The target was a BlaI/MecI/CopY family transcriptional regulator from Bacillota, or possibly one domain of it. The site centred on a loop, together with neighbouring helices and strands.

Target sequence: MPNRYGLSDTELEIMEMIWSSQCPIYFNQILDFFNNNGKDWKKQTLHTHLSHLIEKGALDCKNEGRKKAYFPKLTREQLTQRYAKSFLNNAFNGSLNLFLSSLTGNKKDCTQEELDELRDFLNKD

Starting antibody Fv: VH: EVQLVESGGGLVQPGGSLRLSCAASGYDFDSDDMHWVRQAPGKGLEWVARVIPKFKLTSYNQKFKGRFTLSVDNSKNTAYLQMNSLRAEDTAVYYCARLLGGWWGQGTLVTVSS VL: DIQMTQSPSSLSASVGDRVTITCRSSQSISHSGYRNYFHWYQQKPGKAPKLLIYTTSNLASGVPSRFSGSGSGTDFTLTISSLQPEDFATYFCSQGHNDPLTFGQGTKVEIK

Computed backbone of the complex, before any changes:
């Protein structure tokens, strides 16, 4: 089930660990944590989750000798923003008016001024 | 106000053990890494270890792994550094710190001498 | 391990001088802005270090604007644009990108 970040529940658990540290987190630290807390993952299982997070652009890694260090590519807020923009583009062709019509069932509930304010807010990065 | 207070330093003979404490207050203990950094008299800074308190994940400078163990008691907002098999070269002021936030404790002196 | 080498080891300067301290890392440190943990600290005698600059170029809270940082890759610089009497201290660079975290050997700034 996707959350507001567009991640699986397991992917979010991993990212919450990554976002909680200001220093690199290594593969074995992640694996050991989850296996000490009720998982029974082989290395390949964790590698698959980390690869998906990298493919989604939420996580990045670098080599330090034979170890991999993992760090976030996006903040929680940036990832939420990207997911919301992708959803708007895919479901409503980037139309804020169409999106608000779907939520309210009719454009009568939103003034053009309110739509302009929302548009301006969304265009501030 | 963020405060970090080290304690447990003192004089110990070579081969001895000592446990340092770092009591944290004024912030959410689980929200940031906690580091131990030491400074020998007249020398520079040397990183010892860190913990991510929320996940109890520790990392050590390999120079000290096997002799030094870092742990946390989240209910007391306190980190502990257990130091075993101490040597004269371990003589230093030991700081606990939130490095990226820039908060350091006052330091506690450990002296290893016959 | 990433070794951090500062230059110079010490310097003497007059109030008002521009002071530059360099730090070179033995390996490239990522400078992407989200895991680039290159920092500068100031330490006065008998005191704990104090954060001056984090993530290469950002001033820590309460740090005067005469301090600035720059650099990328392996070469980093701390600049004090107009030295003040309270800037007498030892300055350390650090990297927090790779374990073990490492510090430069320090640069002692003395006022003539």
């Amino acid at each position: 089930m996707p959350n507001r970040y567009g991640l699986s529940d397991t992917e979010l658990e991993i990212m919450e660990m990554i976002w909680s540290s200001q220093c690199p987190i290594y593969f074995n630290q992640i694996l050991d944590f989850f296996n000490n807390n009720g998982k029974d993952w082989k290395k390949q299982t964790l590698h698959t989750h980390l690869s998906h997070l990298i493919e989604k652009g939420a996580l990045d890694c670098k080599n330090e000798g034979r170890k991999k260090a993992y760090f976030p590519k996006l903040t929680r807020e940036q990832l939420t923003q990207r997911y919301a923009k992708s959803f708007l583009n895919n479901a409503f062709n980037g139309s804020l008016n169409l999106f608000l019509s779907s939520l309210t069932g009719n454009k009568k509930d939103c003034t053009q001024e309110e739509l302009d304010e929302l548009r301006d807010f969304l265009n501030k990065d | 106000e963020v405060q970090l207070v080290e304690s447990g330093g003192g004089l110990v003979q070579p081969g001895g053990s000592l446990r340092l404490s770092c009591a944290a207050s004024g912030y959410d203990f689980d929200s940031d890494d906690m580091h131990w950094v030491r400074q020998a008299p007249g020398k520079g800074l040397e990183w010892v270890a860190r913990v991510i308190p929320k996940f109890k994940l520790t990392s050590y400078n390999q120079k000290f792994k096997g002799r030094f163990t870092l742990s946390v008691d989240n209910s007391k907002n306190t980190a502990y550094l257990q130091m075993n098999s101490l040597r004269a070269e371990d003589t230093a002021v030991y700081y606990c710190a939130r490095l990226l936030g820039g908060w350091w404790g006052q330091g506690t002196l450990v002296t290893v001498s016959s | 391990d990433i070794q951090m080498t500062q230059s110079p080891s010490s310097l003497s300067a007059s109030v008002g001088d521009r002071v530059t301290i360099t730090c070179r890392s033995s390996q490239s440190i990522s400078h992407s802005g989200y895991r680039n943990y290159f920092h500068w600290y100031q330490q006065k005698p008998g005191k704990a270090p104090k954060l001056l600059i984090y993530t290469t170029s950002n001033l820590a809270s309460g740090v005067p604007s005469r301090f600035s940082g720059s650099g990328s890759g392996t070469d980093f610089t701390l600049t004090i644009s107009s030295l003040q009497p309270e800037d007498f201290a030892t300055y350390f660079c650090s990297q927090g990108h790779n374990d073990p975290l490492t510090f430069g050997q320090g640069t002692k700034v003395e006022i003539k």

Structures and effects on binding were all computed, so any of them may be mistaken. Numbering runs sequentially along each chain. Binder residues are marked HC (heavy chain) or LC (light chain), and unmarked residues are the target's.

The first trial was R to I at LC position 35, where the arginine hydrogen-bonded to the S21 backbone and lay against P72. The variant's predicted affinity decreased, and the starting sequence remained the working design. Isoleucine kept only the P72 contact, and HC hydrogen bonds to S21 and Q29 were lost. A branched hydrophobic residue may have suited this partly polar spot poorly.

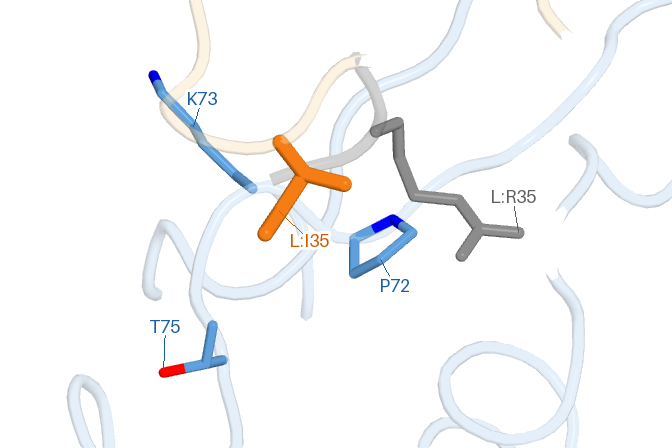
R to I at LC 35 near P72, K73 and T75, with the old side chain gray, the new one orange and target residues blue. Throughout, dashed lines are the polar contacts of just the one model drawn; some don't hold up in repeat predictions, and the text doesn't count them.

Next came F to Y at HC position 55, whose ring rested on E16, M17, S20 and F33. The predicted verdict was an improved binder, which became the working design. Tyrosine gave up E16 but kept the other contacts and hydrogen-bonded to the M17 backbone. Its hydroxyl probably added a polar anchor while preserving the aromatic packing.

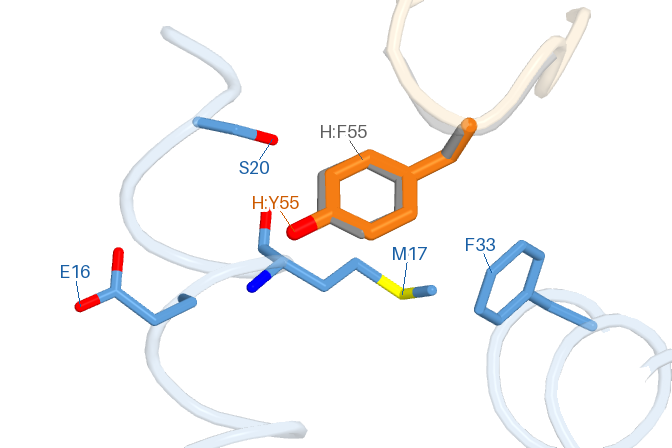
F to Y at HC 55, with E16, M17, S20 and F33.

The third trial was S to R at LC position 32, which had no steady target contact. With this replacement, modelled affinity stayed where it was. Arginine found no partner either, and was not kept.

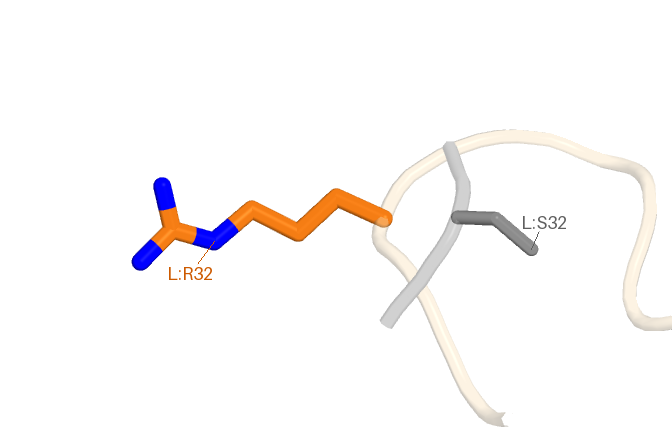
S to R at LC 32, with no target residue close enough to draw.

The fourth trial combined G to L at LC position 96 with H to Y at LC position 97. The glycine grazed P24, while the histidine lay against K62 and bonded to it through its own backbone. Predicted affinity increased, and both replacements were carried forward. Leucine packed against C23, tyrosine retained both K62 interactions, and HC H35 gained a hydrogen bond to Q22. Filling space beside C23 plausibly helped, but neither replacement was tested alone.

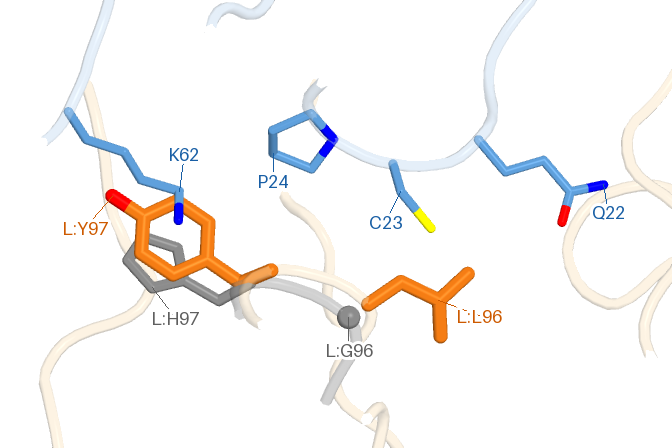
G to L at LC 96 and H to Y at LC 97, with Q22, C23, P24 and K62.

Then came L to I at HC position 99, where leucine just brushed Q22. The computed verdict was an equivalent binder, and leucine stayed. Isoleucine made no steady contact, and the bond from HC H35 to Q22 disappeared, apparently at little cost.

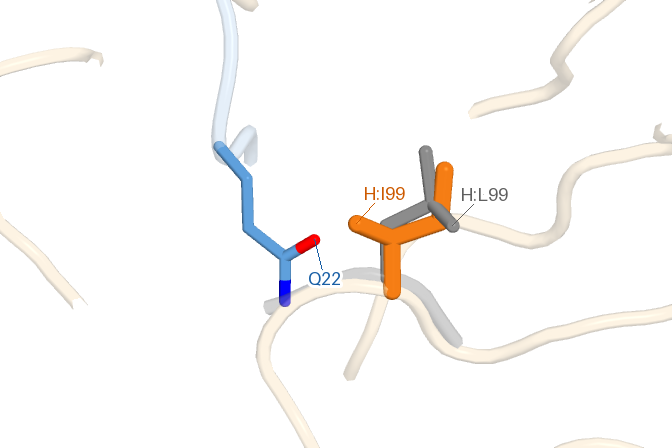
L to I at HC 99, with Q22.

The sixth trial paired R to Y at HC position 50 with G to D at LC position 33. The arginine packed on C23, and the glycine scarcely reached K73. With these replacements, predicted affinity fell sharply, and both were discarded. Tyrosine still touched C23 and aspartate had no steady partner, but the bonds from HC H35 to Q22 and HC S59 to Q29 were lost, as was LC Y34's contact with L74. A rigid ring may have disturbed the centre of the interface, though the new negative charge could also have been responsible.

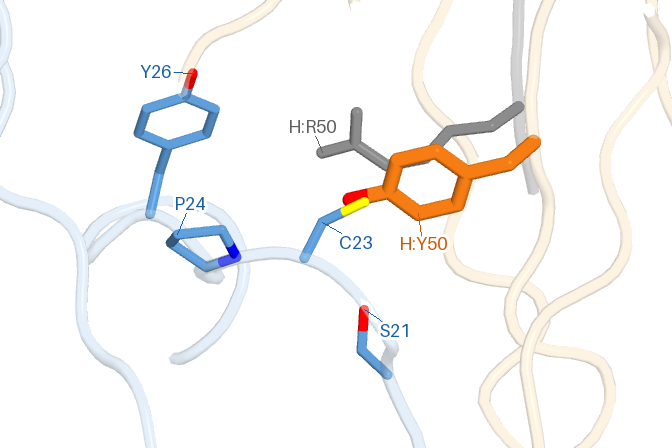
R to Y at HC 50, with S21, C23, P24 and Y26.

The seventh trial was Y to S at LC position 34, whose ring spanned P72, K73, L74 and T75. Predicted affinity was maintained, and tyrosine was retained. Serine touched L74 and hydrogen-bonded to the P72 backbone. The broad aromatic contact seemed dispensable.

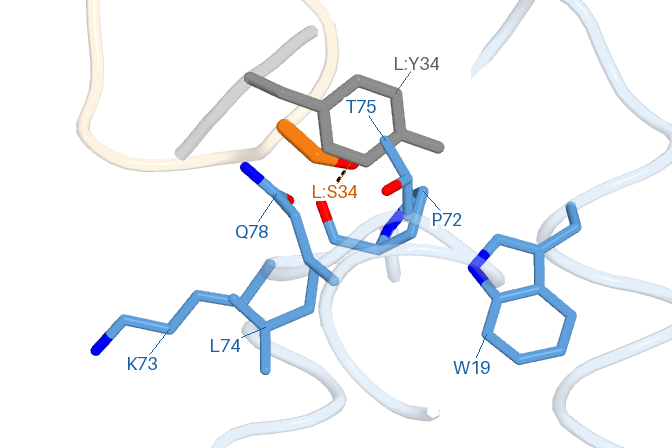
Y to S at LC 34, with W19, P72, K73, L74, T75 and Q78.

Next was L to I at HC position 57, which packed against M17 and Q29. The modelled verdict was an improved binder, and it became the working design. Isoleucine touched the same two residues, while LC Y37 lost contact with Q22 and F71. The contacts did not explain the gain, although earlier branching of the side chain might have fitted the helical surface better.

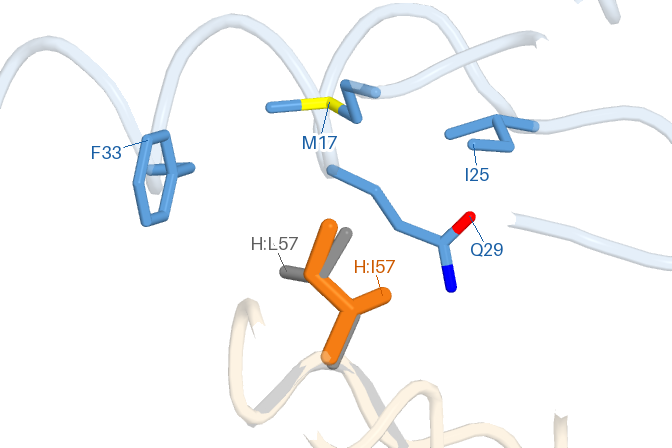
L to I at HC 57, with M17, I25, Q29 and F33.

The ninth trial was H to F at LC position 31, where histidine leaned on F71. Computed affinity stayed where it was, so histidine remained. Phenylalanine made no steady contact, while LC R35 picked up P72 and the W19 backbone, perhaps in compensation.

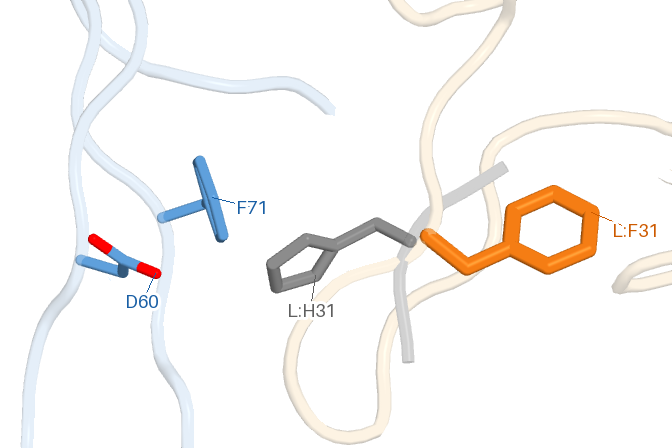
H to F at LC 31, with D60 and F71.

Then came D to E at LC position 99. The aspartate packed on Y26, and its backbone bonded to Y26 and E64. The variant's predicted affinity was unchanged, and it was set aside. Glutamate kept the packing and the E64 bond but lost the Y26 bond, while HC R50 gained one to S21. Either acid appeared to fit.

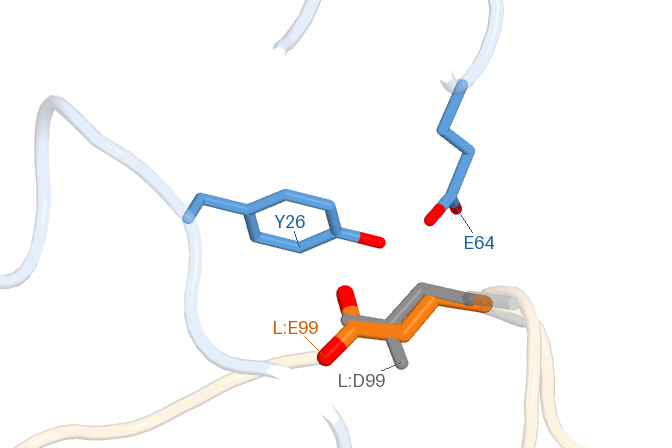
D to E at LC 99, with Y26 and E64.

The eleventh trial was Y to N at LC position 34, again replacing the ring that covered P72 through T75. The predicted verdict was an equivalent binder, which was not adopted. Asparagine had no steady contact at all. Together with the serine result, this suggested that the position contributed little despite its extensive contact.

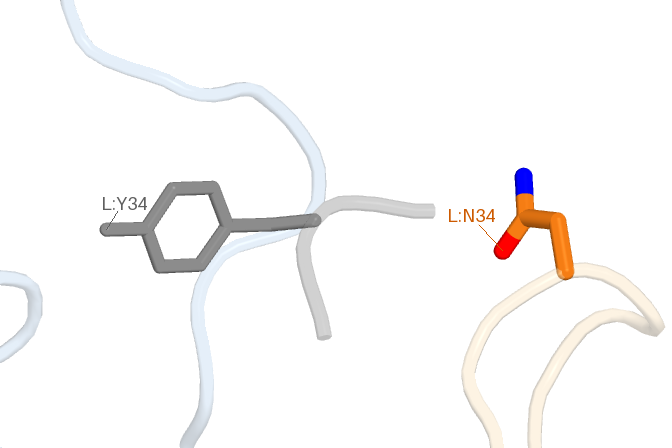
Y to N at LC 34, with no target residue close enough to draw.

The twelfth trial was G to D at HC position 101, at the edge of Q22. Modelled affinity held level, and glycine stayed. Aspartate likewise only grazed Q22. A bond to the Q22 backbone passed from HC D33 to HC D32, probably an even exchange.

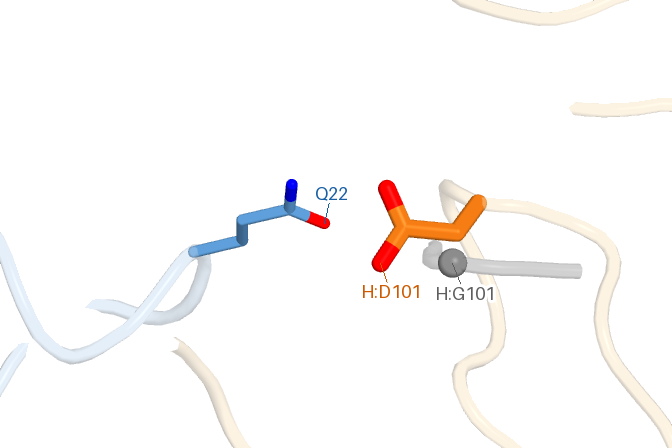
G to D at HC 101, with Q22.

Next came G to N at LC position 33, which now had no steady target contact. Predicted affinity was maintained, and the replacement was dropped. Asparagine made no contact either. Glycine was evidently not essential here, although this did not establish that the earlier aspartate was harmless.

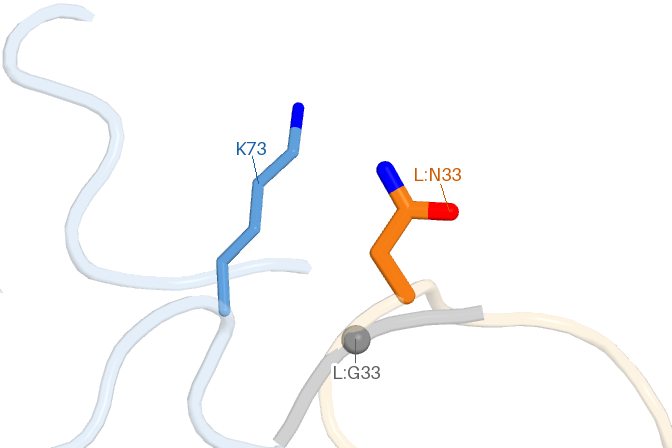
G to N at LC 33, with K73.

The fourteenth trial was N to S at LC position 98, where asparagine hydrogen-bonded to K62 and packed against E64. The computed verdict was an equivalent binder, leaving the working design unchanged. Serine bonded to E64 instead, and LC D99 lost its backbone bond to that residue. Either small polar side chain seemed able to find a partner on this charged strand.

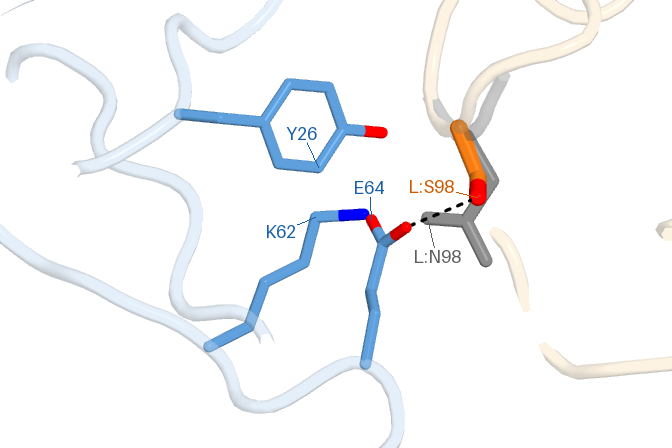
N to S at LC 98, with Y26, K62 and E64.

The fifteenth trial combined R to N at LC position 35 with D to E at LC position 99. The arginine bonded to the S21 backbone, and the aspartate engaged Y26 and E64 as before. Predicted affinity stayed where it was, and neither replacement was kept. Asparagine had no steady contact, while glutamate hydrogen-bonded to both Y26 and E64, and HC R50 replaced HC D33 in bonding to S21. Losing arginine was tolerable in this setting, so the earlier penalty may have reflected isoleucine itself.

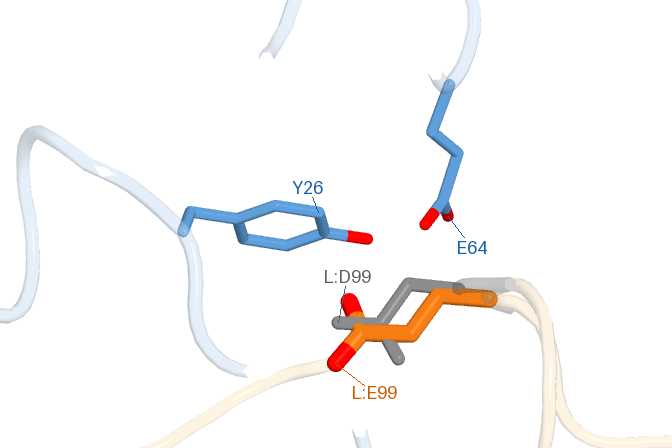
D to E at LC 99, with Y26 and E64.

The best design overall carried HC Y55, HC I57, LC L96 and LC Y97. It was predicted to bind far better than the start, with a confidently modelled interface.

Final sequence: VH: EVQLVESGGGLVQPGGSLRLSCAASGYDFDSDDMHWVRQAPGKGLEWVARVIPKYKITSYNQKFKGRFTLSVDNSKNTAYLQMNSLRAEDTAVYYCARLLGGWWGQGTLVTVSS VL: DIQMTQSPSSLSASVGDRVTITCRSSQSISHSGYRNYFHWYQQKPGKAPKLLIYTTSNLASGVPSRFSGSGSGTDFTLTISSLQPEDFATYFCSQLYNDPLTFGQGTKVEIK

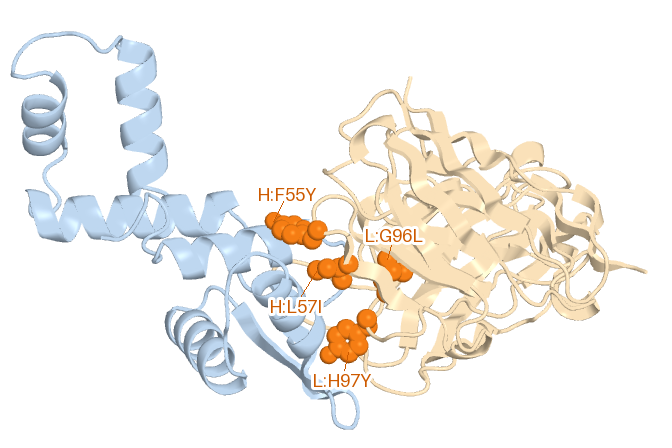
The final complex, with the target pale blue, the binder pale orange and the changed side chains as orange spheres.

The predictions favored a binder that enclosed the loop from S21 to P24, with polar HC D32, D33 and H35 bonding to S21 and Q22, and LC L96 and L101 packing on C23. On the helices they favored a hydroxyl-bearing aromatic at HC 55 and isoleucine at HC 57 over M17, with HC T58 and S59 bonding to Q29. Along K62, E64 and Y26 they supported LC Y97, introduced together with LC L96, a small polar residue at LC 98 and either acid at LC 99. Replacements at LC 31, 32 and 34 offered no predicted gain. The changes to avoid were isoleucine at LC 35 and, above all, tyrosine at HC 50 combined with aspartate at LC 33.